Nanobody mutations at the surface of LpqH

The target was lipoprotein LpqH from Mycobacteriaceae.

Target sequence: MPPGTAQVTINDHALPETHAVKCVPMGSLTAVTTGDSAVGTNAFVSNESALTAKSVNISNLGGFTGSFADGLQGAAGVTLQGYTYTIRGRAEGFDTDNASLRAVGTFTIKVAC

Starting nanobody, numbered sequentially like the target: QVQLVESGGGLVQAGGSLRLSCTASGRTDGILLYAWFRQAPGKEREFLATVLVSSGLTYYMDSVKGRFTISRDKGKNTVYLQMDSLKPEDTAVYYCTALVFTRDLRLYWGQGTQVTVSS

In silico complex, binder last:
């Protein structure tokens, strides 16, 4: 994938490619964001030992808002090939338009930093 | 814009403890994490610890793991660094930081607070 691009899939629905990508390293953590805080994702991955996903937050994508947090809720894995992270898993959350409808959202976030 | 103000630095003897505080103000609704860094004279800034706002999960560098504890007070937009078993090597300027996600992703820094550990 070209650097500075991302592709997000929510519940098997691929969203359009985006260039609203930021990657910020902080010690062994890297923050990875797509879109913005209202419509987008943020994730933290760690390379302290094995590459691991620590959190994923999804805001209003594919009708879904929810999160994975390592050791707390959901599940995720991460791989890195070249400069492209692939963060895949499931988040717990709700239907964005009706917060009383709890849901699990599967996600695949491909981000070329 | 986010503004960060540290306090609690000072002079302490080796083996002692200090608690640093940091209060965030301004547009704080986009903060993803708080982190502490330090910079000793002649060295690069060093990441120490972070707390993720959404989950409360914490991460520490090995050099401070077990001695330093990061925590936050949700109601006050305040983050703390409890530093125990201080060593002369911990002497540095300590910086509070916040990583903020709105339309972009930006790391904000406080002005720093001096910590001096004497033998």
């Amino acid at each position: 994938m070209p650097p500075g691009t991302a592709q997000v899939t929510i519940n098997d629905h691929a969203l359009p490619e985006t260039h609203a990508v930021k990657c910020v390293p902080m010690g062994s953590l890297t923050a990875v964001t797509t879109g913005d805080s209202a419509v987008g994702t943020n994730a933290f991955v760690s390379n302290e030992s094995a590459l691991t996903a620590k959190s994923v937050n999804i805001s209003n994508l594919g009708g879904f808002t929810g999160s994975f947090a390592d050791g707390l809720q959901g599940a995720a894995g991460v791989t890195l090939q070249g400069y492209t992270y692939t963060i895949r898993g499931r988040a717990e959350g709700f239907d964005t338009d009706n917060a009383s409808l709890r849901a699990v959202g599967t996600f695949t976030i491909k981000v070329a930093c | 814009q986010v503004q960060l103000v540290e306090s609690g630095g000072g002079l302490v003897q080796a083996g002692g403890s200090l608690r640093l505080s940091c209060t965030a103000s301004g547009r704080t609704d986009g903060i993803l994490l708080y982190a502490w860094f330090r910079q000793a004279p002649g060295k690069e800034r060093e990441f120490l610890a972070t707390v993720l706002v959404s989950s409360g999960l914490t991460y520490y560098m090995d050099s401070v793991k077990g001695r330093f504890t990061i925590s936050r007070d949700k109601g006050k937009n305040t983050v703390y660094l409890q530093m125990d078993s201080l060593k002369p090597e911990d002497t540095a300027v300590y910086y509070c930081t916040a990583l903020v996600f709105t339309r972009d992703l930006r790391l904000y820094w406080g002005q720093g607070t001096q910590v001096t550990v004497s033998s």

All structures and binding effects described here are computed predictions, and none were measured.

Step 1. T58L+Y59F+F101W was predicted to improve binding and became the current lead. In the binder's CDR3, Trp101 kept most of the old phenylalanine's contacts along the target's Thr33 to Asn42 stretch, trading Gly35 for Gly40 and Thr41. In CDR2, Phe59 stayed against target Leu29 and exchanged Lys54 for Ser46 and Glu48, while position 58 made no lasting contact either way. The larger ring may have covered more surface, though its contribution was not isolated.

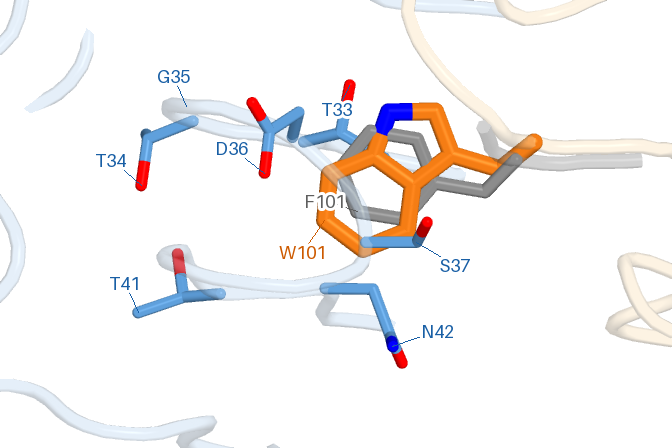
F101W beside target Thr33 to Ser37, Thr41 and Asn42, with the old side chain gray, the new one orange and the target blue. Dashes in these pictures mark polar contacts in a single prediction; the text follows the consensus of the predictions, so the two can differ.

Step 2. S54Q+L57Y+L105V was predicted to weaken binding sharply. The binder's Gln54 kept the hydrogen bond to target Asn57 and added Ser67. Tyr57 left the leucine's site on target Ala69 and Leu72 for Leu29 and Lys54, hydrogen bonding to Ser46 and Glu48. Phe59 lost target Leu29, and the shorter Val105 lost Thr33. The new polar contacts apparently could not replace the original packing.

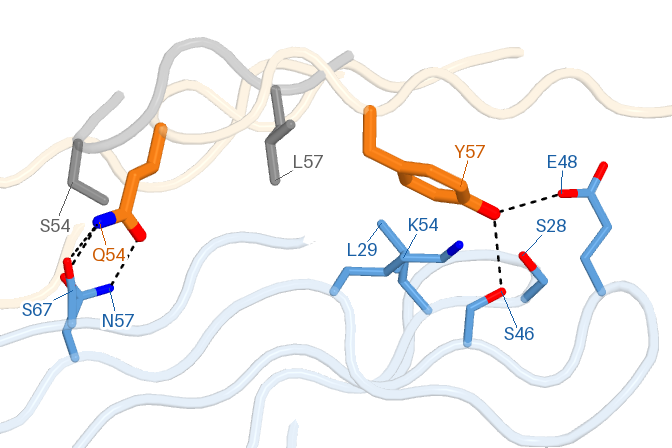
L57Y and S54Q with target Leu29, Ser46, Glu48, Lys54, Asn57 and Ser67.

Step 3. With F59G+T102Y, predicted binding was greatly reduced. Glycine removed the binder ring that had rested on target Leu29, Ser46 and Glu48, a likely cost. Tyr102 preserved the backbone pairing with target Ser37 and added a hydrogen bond to it, although neighboring Trp101 lost target Gly40.

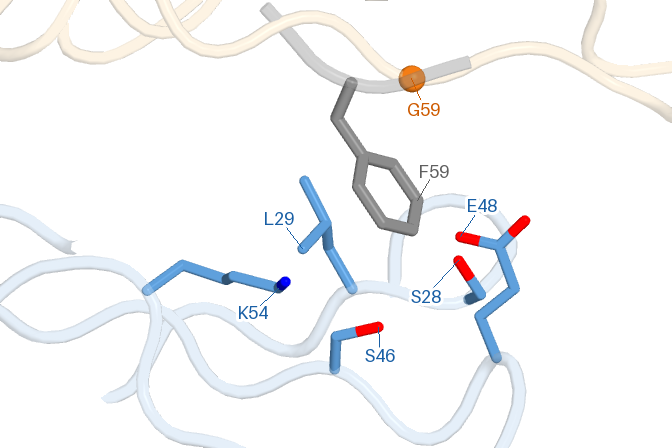
F59G near target Leu29, Ser46, Glu48 and Lys54.

Step 4. L57F+T102I was computed to be unfavorable. Like the earlier tyrosine, the binder's Phe57 left target Ala69 and Leu72 and lay against Lys54, suggesting that a ring fits the leucine's site poorly. Ile102 retained the main-chain bond to target Ser37, which needs no particular side chain.

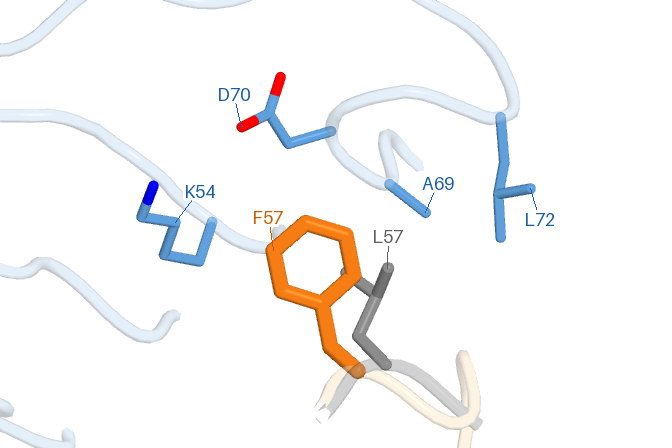
L57F with target Lys54, Ala69, Asp70 and Leu72.

Step 5. L52W+F59L+L107I was predicted to impair binding severely, and no reliable bound arrangement emerged. In the lead, binder Leu52 lay on target Phe44, Phe59 covered the Leu29 patch, and Leu107 only grazed Met26. Tryptophan may have been too bulky beside Phe44, but there were no dependable new contacts to check.

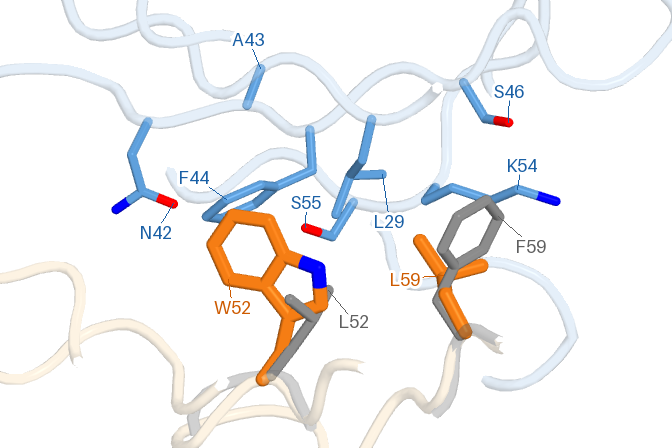
F59L and L52W laid onto the earlier design's pose, near target Leu29, Phe44, Ser46 and Lys54.

Step 6. For L32F+T50E+L57I, the predicted effect was strongly negative, and the nanobody again could not be placed with confidence. Its Leu32, in CDR1, had sat against target Asn42 and Phe44, Thr50 had brushed Leu29, and Leu57 had met Ala69 and Leu72. A charge beside nonpolar surface could be costly, as could either reshaped leucine.

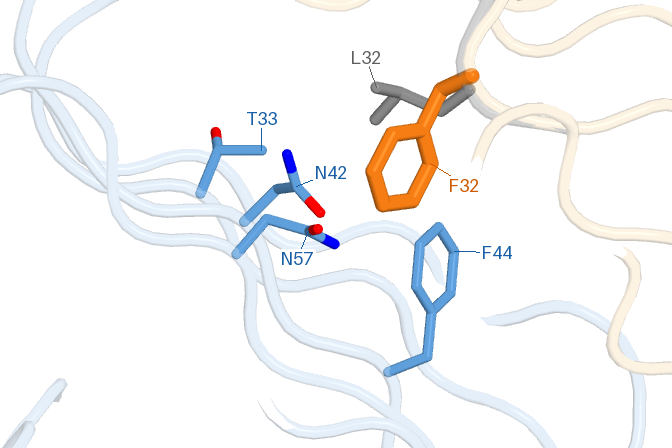
L32F laid onto the earlier design's pose, near target Thr33, Asn42, Phe44 and Asn57.

Step 7. S55D+L57R was computed to be highly unfavorable. The binder's Asp55, like the serine, only skimmed target Ala69 and Leu72. Arg57 gave up those nonpolar residues to lie against target Asp70 and hydrogen bond to its backbone, and the bond from binder Ser54 to target Asn57 disappeared. Charges seemed poorly suited to this hydrophobic edge.

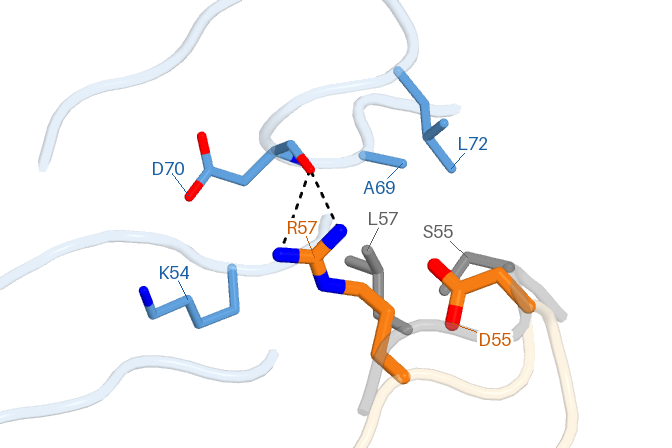
L57R and S55D with target Lys54, Ala69, Asp70 and Leu72.

Step 8. Predicted binding fell steeply with S55A+R103T+L105F. The binder's Ala55 remained peripheral, Thr103 lost the arginine's faint contact with target Lys22 and Asp36, and Phe105 met Lys22, Val24 and Thr33 just as leucine had. However, binder Thr102 lost its backbone pairing with target Ser37, so CDR3 may have shifted.

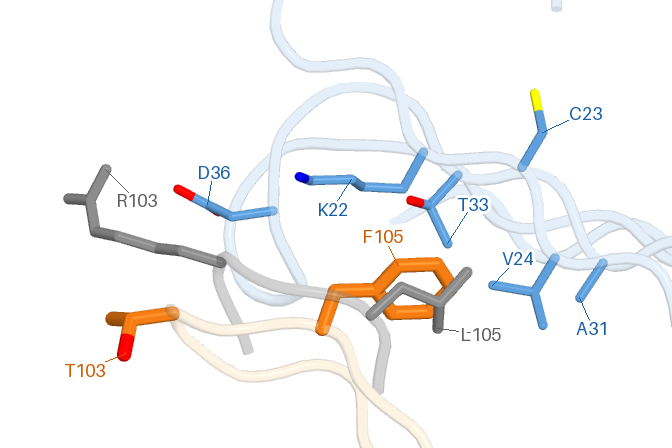
L105F and R103T with target Lys22, Val24, Thr33 and Asp36.

Step 9. S54G+L105I was predicted to weaken binding. The binder's Gly54 had no hydroxyl to offer target Asn57. Ile105 kept target Lys22 and Val24 but missed Thr33, as valine had, perhaps because both branch close to the backbone. An extra hydrogen bond from binder Thr102 to target Ser37 apparently did not compensate.

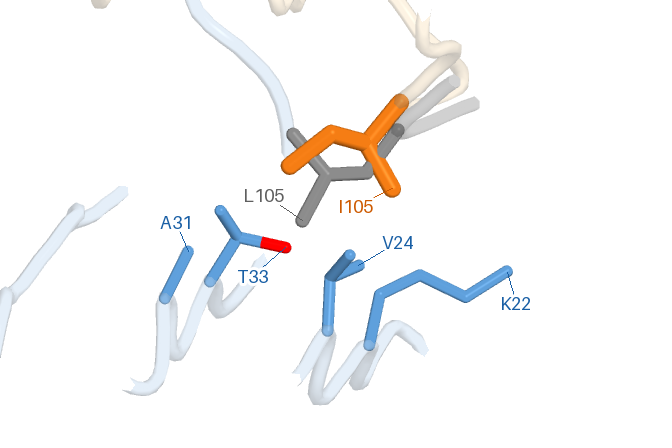
L105I with target Lys22, Val24, Ala31 and Thr33.

Step 10. L52S+F59M had a large negative predicted effect. The binder's small, polar Ser52 no longer reached target Phe44, whereas Met59 still covered Leu29 and Ser46, swapping Glu48 for Lys54. Binder Met61 and Asp62 picked up target Glu48. Lost hydrophobic cover on Phe44 was a plausible cause, though not tested alone.

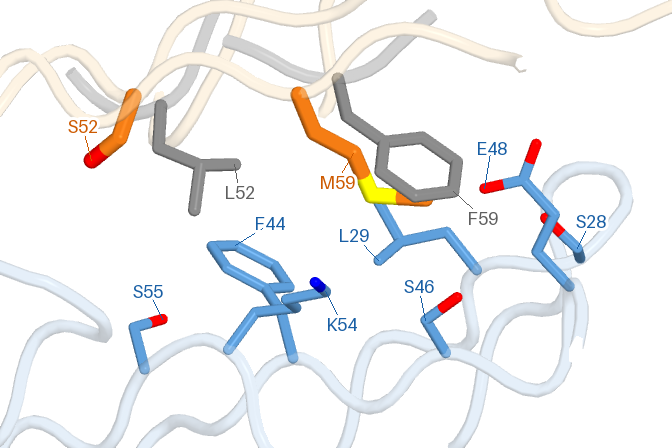
F59M and L52S with target Leu29, Phe44, Ser46, Glu48 and Lys54.

Step 11. S54D+F59H+L105H was predicted to impair binding greatly. The binder's Asp54 still bonded to target Asn57, and His59 kept Leu29 and bonded to Ser28 but lost Ser46 and Glu48. His105 left target Val24, reaching Ala20, Val21 and the Gly35 backbone. Binder Leu99 also lost target Phe44, and Thr102 its pairing with Ser37, suggesting that CDR3 had been displaced.

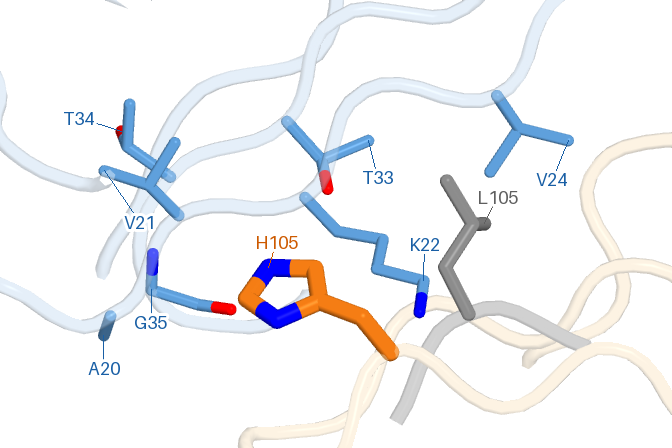
L105H with target Ala20, Val21, Lys22, Val24, Thr33 and Gly35.

Step 12. With S54G+L105G, predicted binding was much reduced. The binder again lost its bond to target Asn57, and Gly105 kept only a faint contact with Lys22. Trp101 gained bonds to the target backbone, but Leu99 lost target Phe44 and Thr102 lost Ser37. This variant differed from the milder step 9 only at position 105, so a hydrophobic side chain there probably helps seat CDR3.

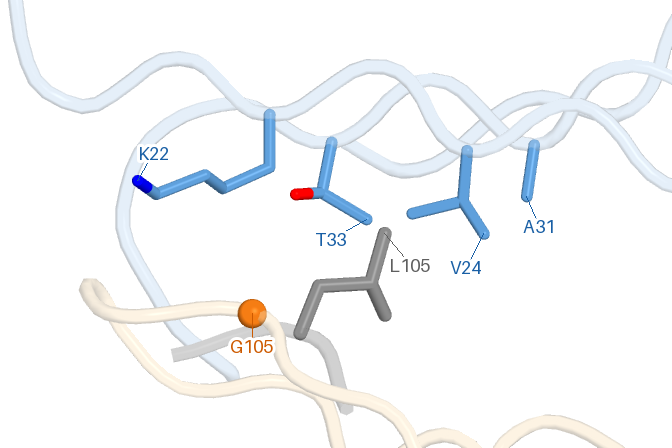
L105G with target Lys22, Val24, Ala31 and Thr33.

Step 13. I31V+L33A was predicted to strengthen binding and became the current lead, retaining the step 1 mutations. In CDR1, binder position 31 made no stable contact before or after, while Ala33 kept target Phe44 and released Met26. Binder Thr50 now met target Met26, Leu57 added Asp70, and Leu105 added Ala31. Trimming CDR1 may have let the surrounding residues settle closer.

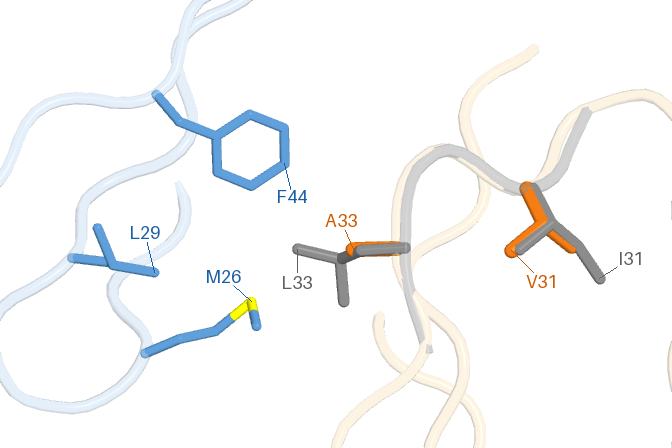
L33A and I31V with target Met26, Leu29 and Phe44.

Step 14. L52F+F59K left predicted binding essentially unchanged, and the lead was kept. The binder's Phe52 held target Phe44 and extended to Leu29 and Lys54. Lys59 lost target Ser46 but stayed against Leu29 and Lys54 and formed a salt bridge with Glu48. Binder Phe47 and Thr50 lost target Met26 as Ala35 gained it, so gains and losses may have balanced.

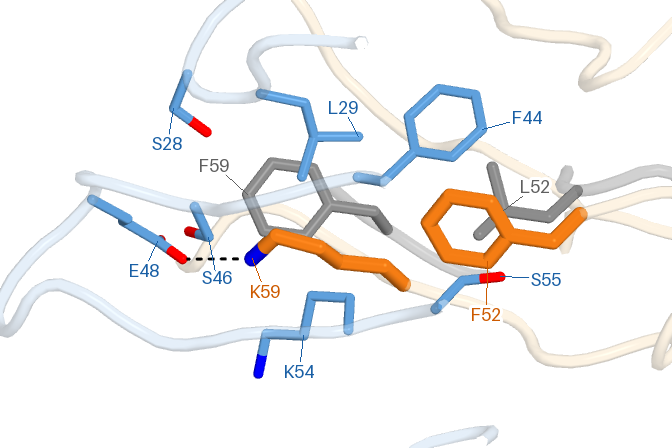
F59K and L52F with target Leu29, Phe44, Ser46, Glu48 and Lys54.

Step 15. S55V+L107M was computed to be roughly neutral and was not carried forward. The binder's Val55 rested on target Ser55 and Ala69, where serine had made only a glancing contact. Met107 kept target Met26 but lost Val24, while Phe59 lost Glu48 and Leu105 lost Ala31, perhaps offsetting the added packing.

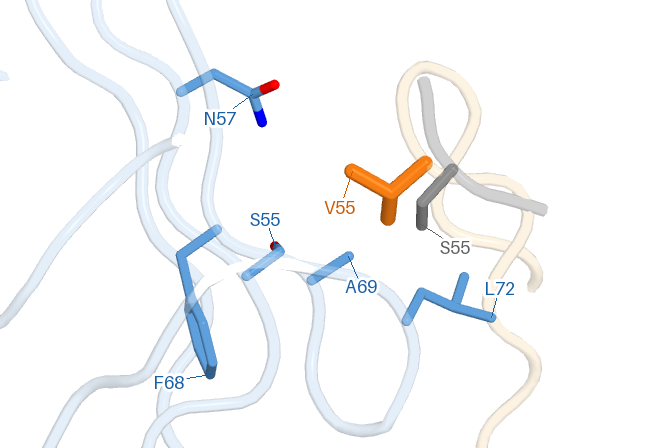
S55V with target Ser55, Asn57, Ala69 and Leu72.

Step 16. The predicted effect of L99W+W101Y was strongly negative, with no trustworthy model of the complex. The binder's Leu99 had fitted among target Val24, Met26 and Phe44, and Trp101 had covered the Thr33 to Asn42 stretch. Tryptophan may have overfilled the leucine's site, though the tyrosine could also have been responsible.

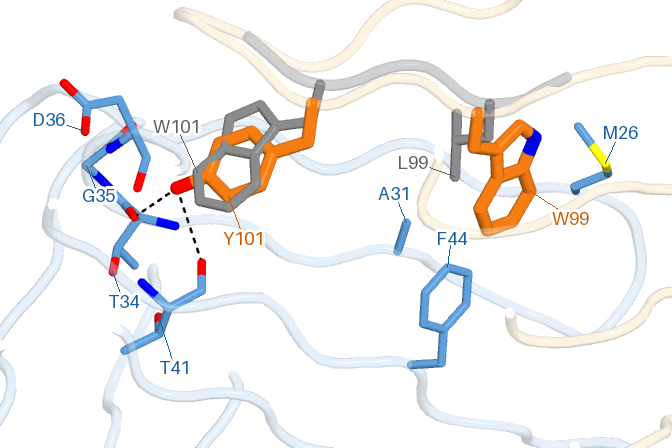
W101Y and L99W with target Met26, Ala31, Thr34 to Asp36, Thr41 and Phe44.

Step 17. F59L+L99G+W101Y was predicted to weaken binding drastically, and the binding position was again uncertain. Gly99 removed the binder side chain that had bridged target Val24, Met26 and Phe44, plausibly leaving a hole. Yet F59L, at the target's Leu29 patch, and W101Y had each appeared in another unfavorable variant, so the cause remained open.

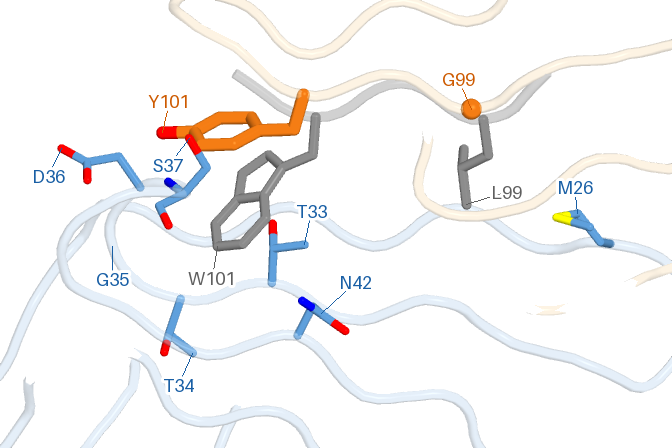
W101Y and L99G laid onto the earlier design's pose, near target Met26, Thr33 to Ser37 and Asn42.

Step 18. With L52F+F59Y+W101F, predicted binding was about the same, and the lead stayed. The binder's Phe52 again spanned target Leu29, Phe44 and Lys54, and Tyr59 hydrogen bonded to Ser28, Ser46 and Glu48. Phe101 regained target Gly35 but lost Gly40 and Thr41. Restoring the starting residues at 59 and 101 was thus tolerated here, possibly helped by the wider reach of Phe52.

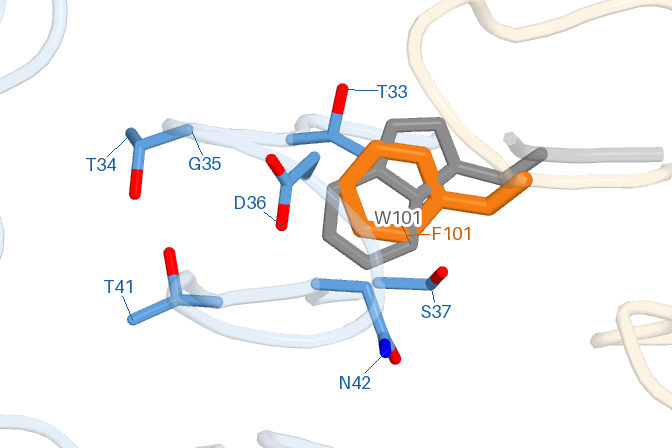
W101F with target Thr33 to Ser37, Thr41 and Asn42.

The best design came from step 13 and carried I31V+L33A+T58L+Y59F+F101W. It had a confidently modelled interface and was predicted to bind far better than the starting nanobody.

Final sequence: QVQLVESGGGLVQAGGSLRLSCTASGRTDGVLAYAWFRQAPGKEREFLATVLVSSGLLFYMDSVKGRFTISRDKGKNTVYLQMDSLKPEDTAVYYCTALVWTRDLRLYWGQGTQVTVSS

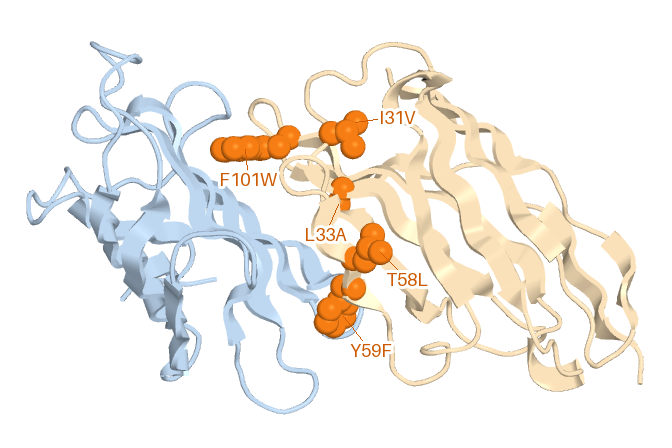
The final complex, with the target pale blue, the binder pale orange and the side chains that differ from the start as orange spheres.

Because mutations came in groups, the preferences at individual positions are inferences. The predictions favor hydrophobic cover over the target's Val24, Met26, Leu29 and Phe44, supplied by binder Leu32, a small Ala33, framework Phe47, leucine or phenylalanine at 52, Leu99 and Leu107. In CDR2, they favor Ser54 bonding to target Asn57 and Leu57 resting on target Ala69 and Leu72. Binder position 59 suits phenylalanine against target Leu29, with tyrosine or lysine tolerated alongside Phe52. In CDR3, they favor tryptophan or phenylalanine at 101 along the target's Thr33 to Asn42 stretch, the backbone of 102 paired with target Ser37, and Leu105 across target Lys22, Val24 and Thr33.

The predictions argue against glycine in place of contacting side chains, rings or a charge at binder 57, serine or tryptophan at 52, and the replacements tried for Leu99 and Leu105. New hydrogen bonds did not appear to make up for lost hydrophobic packing.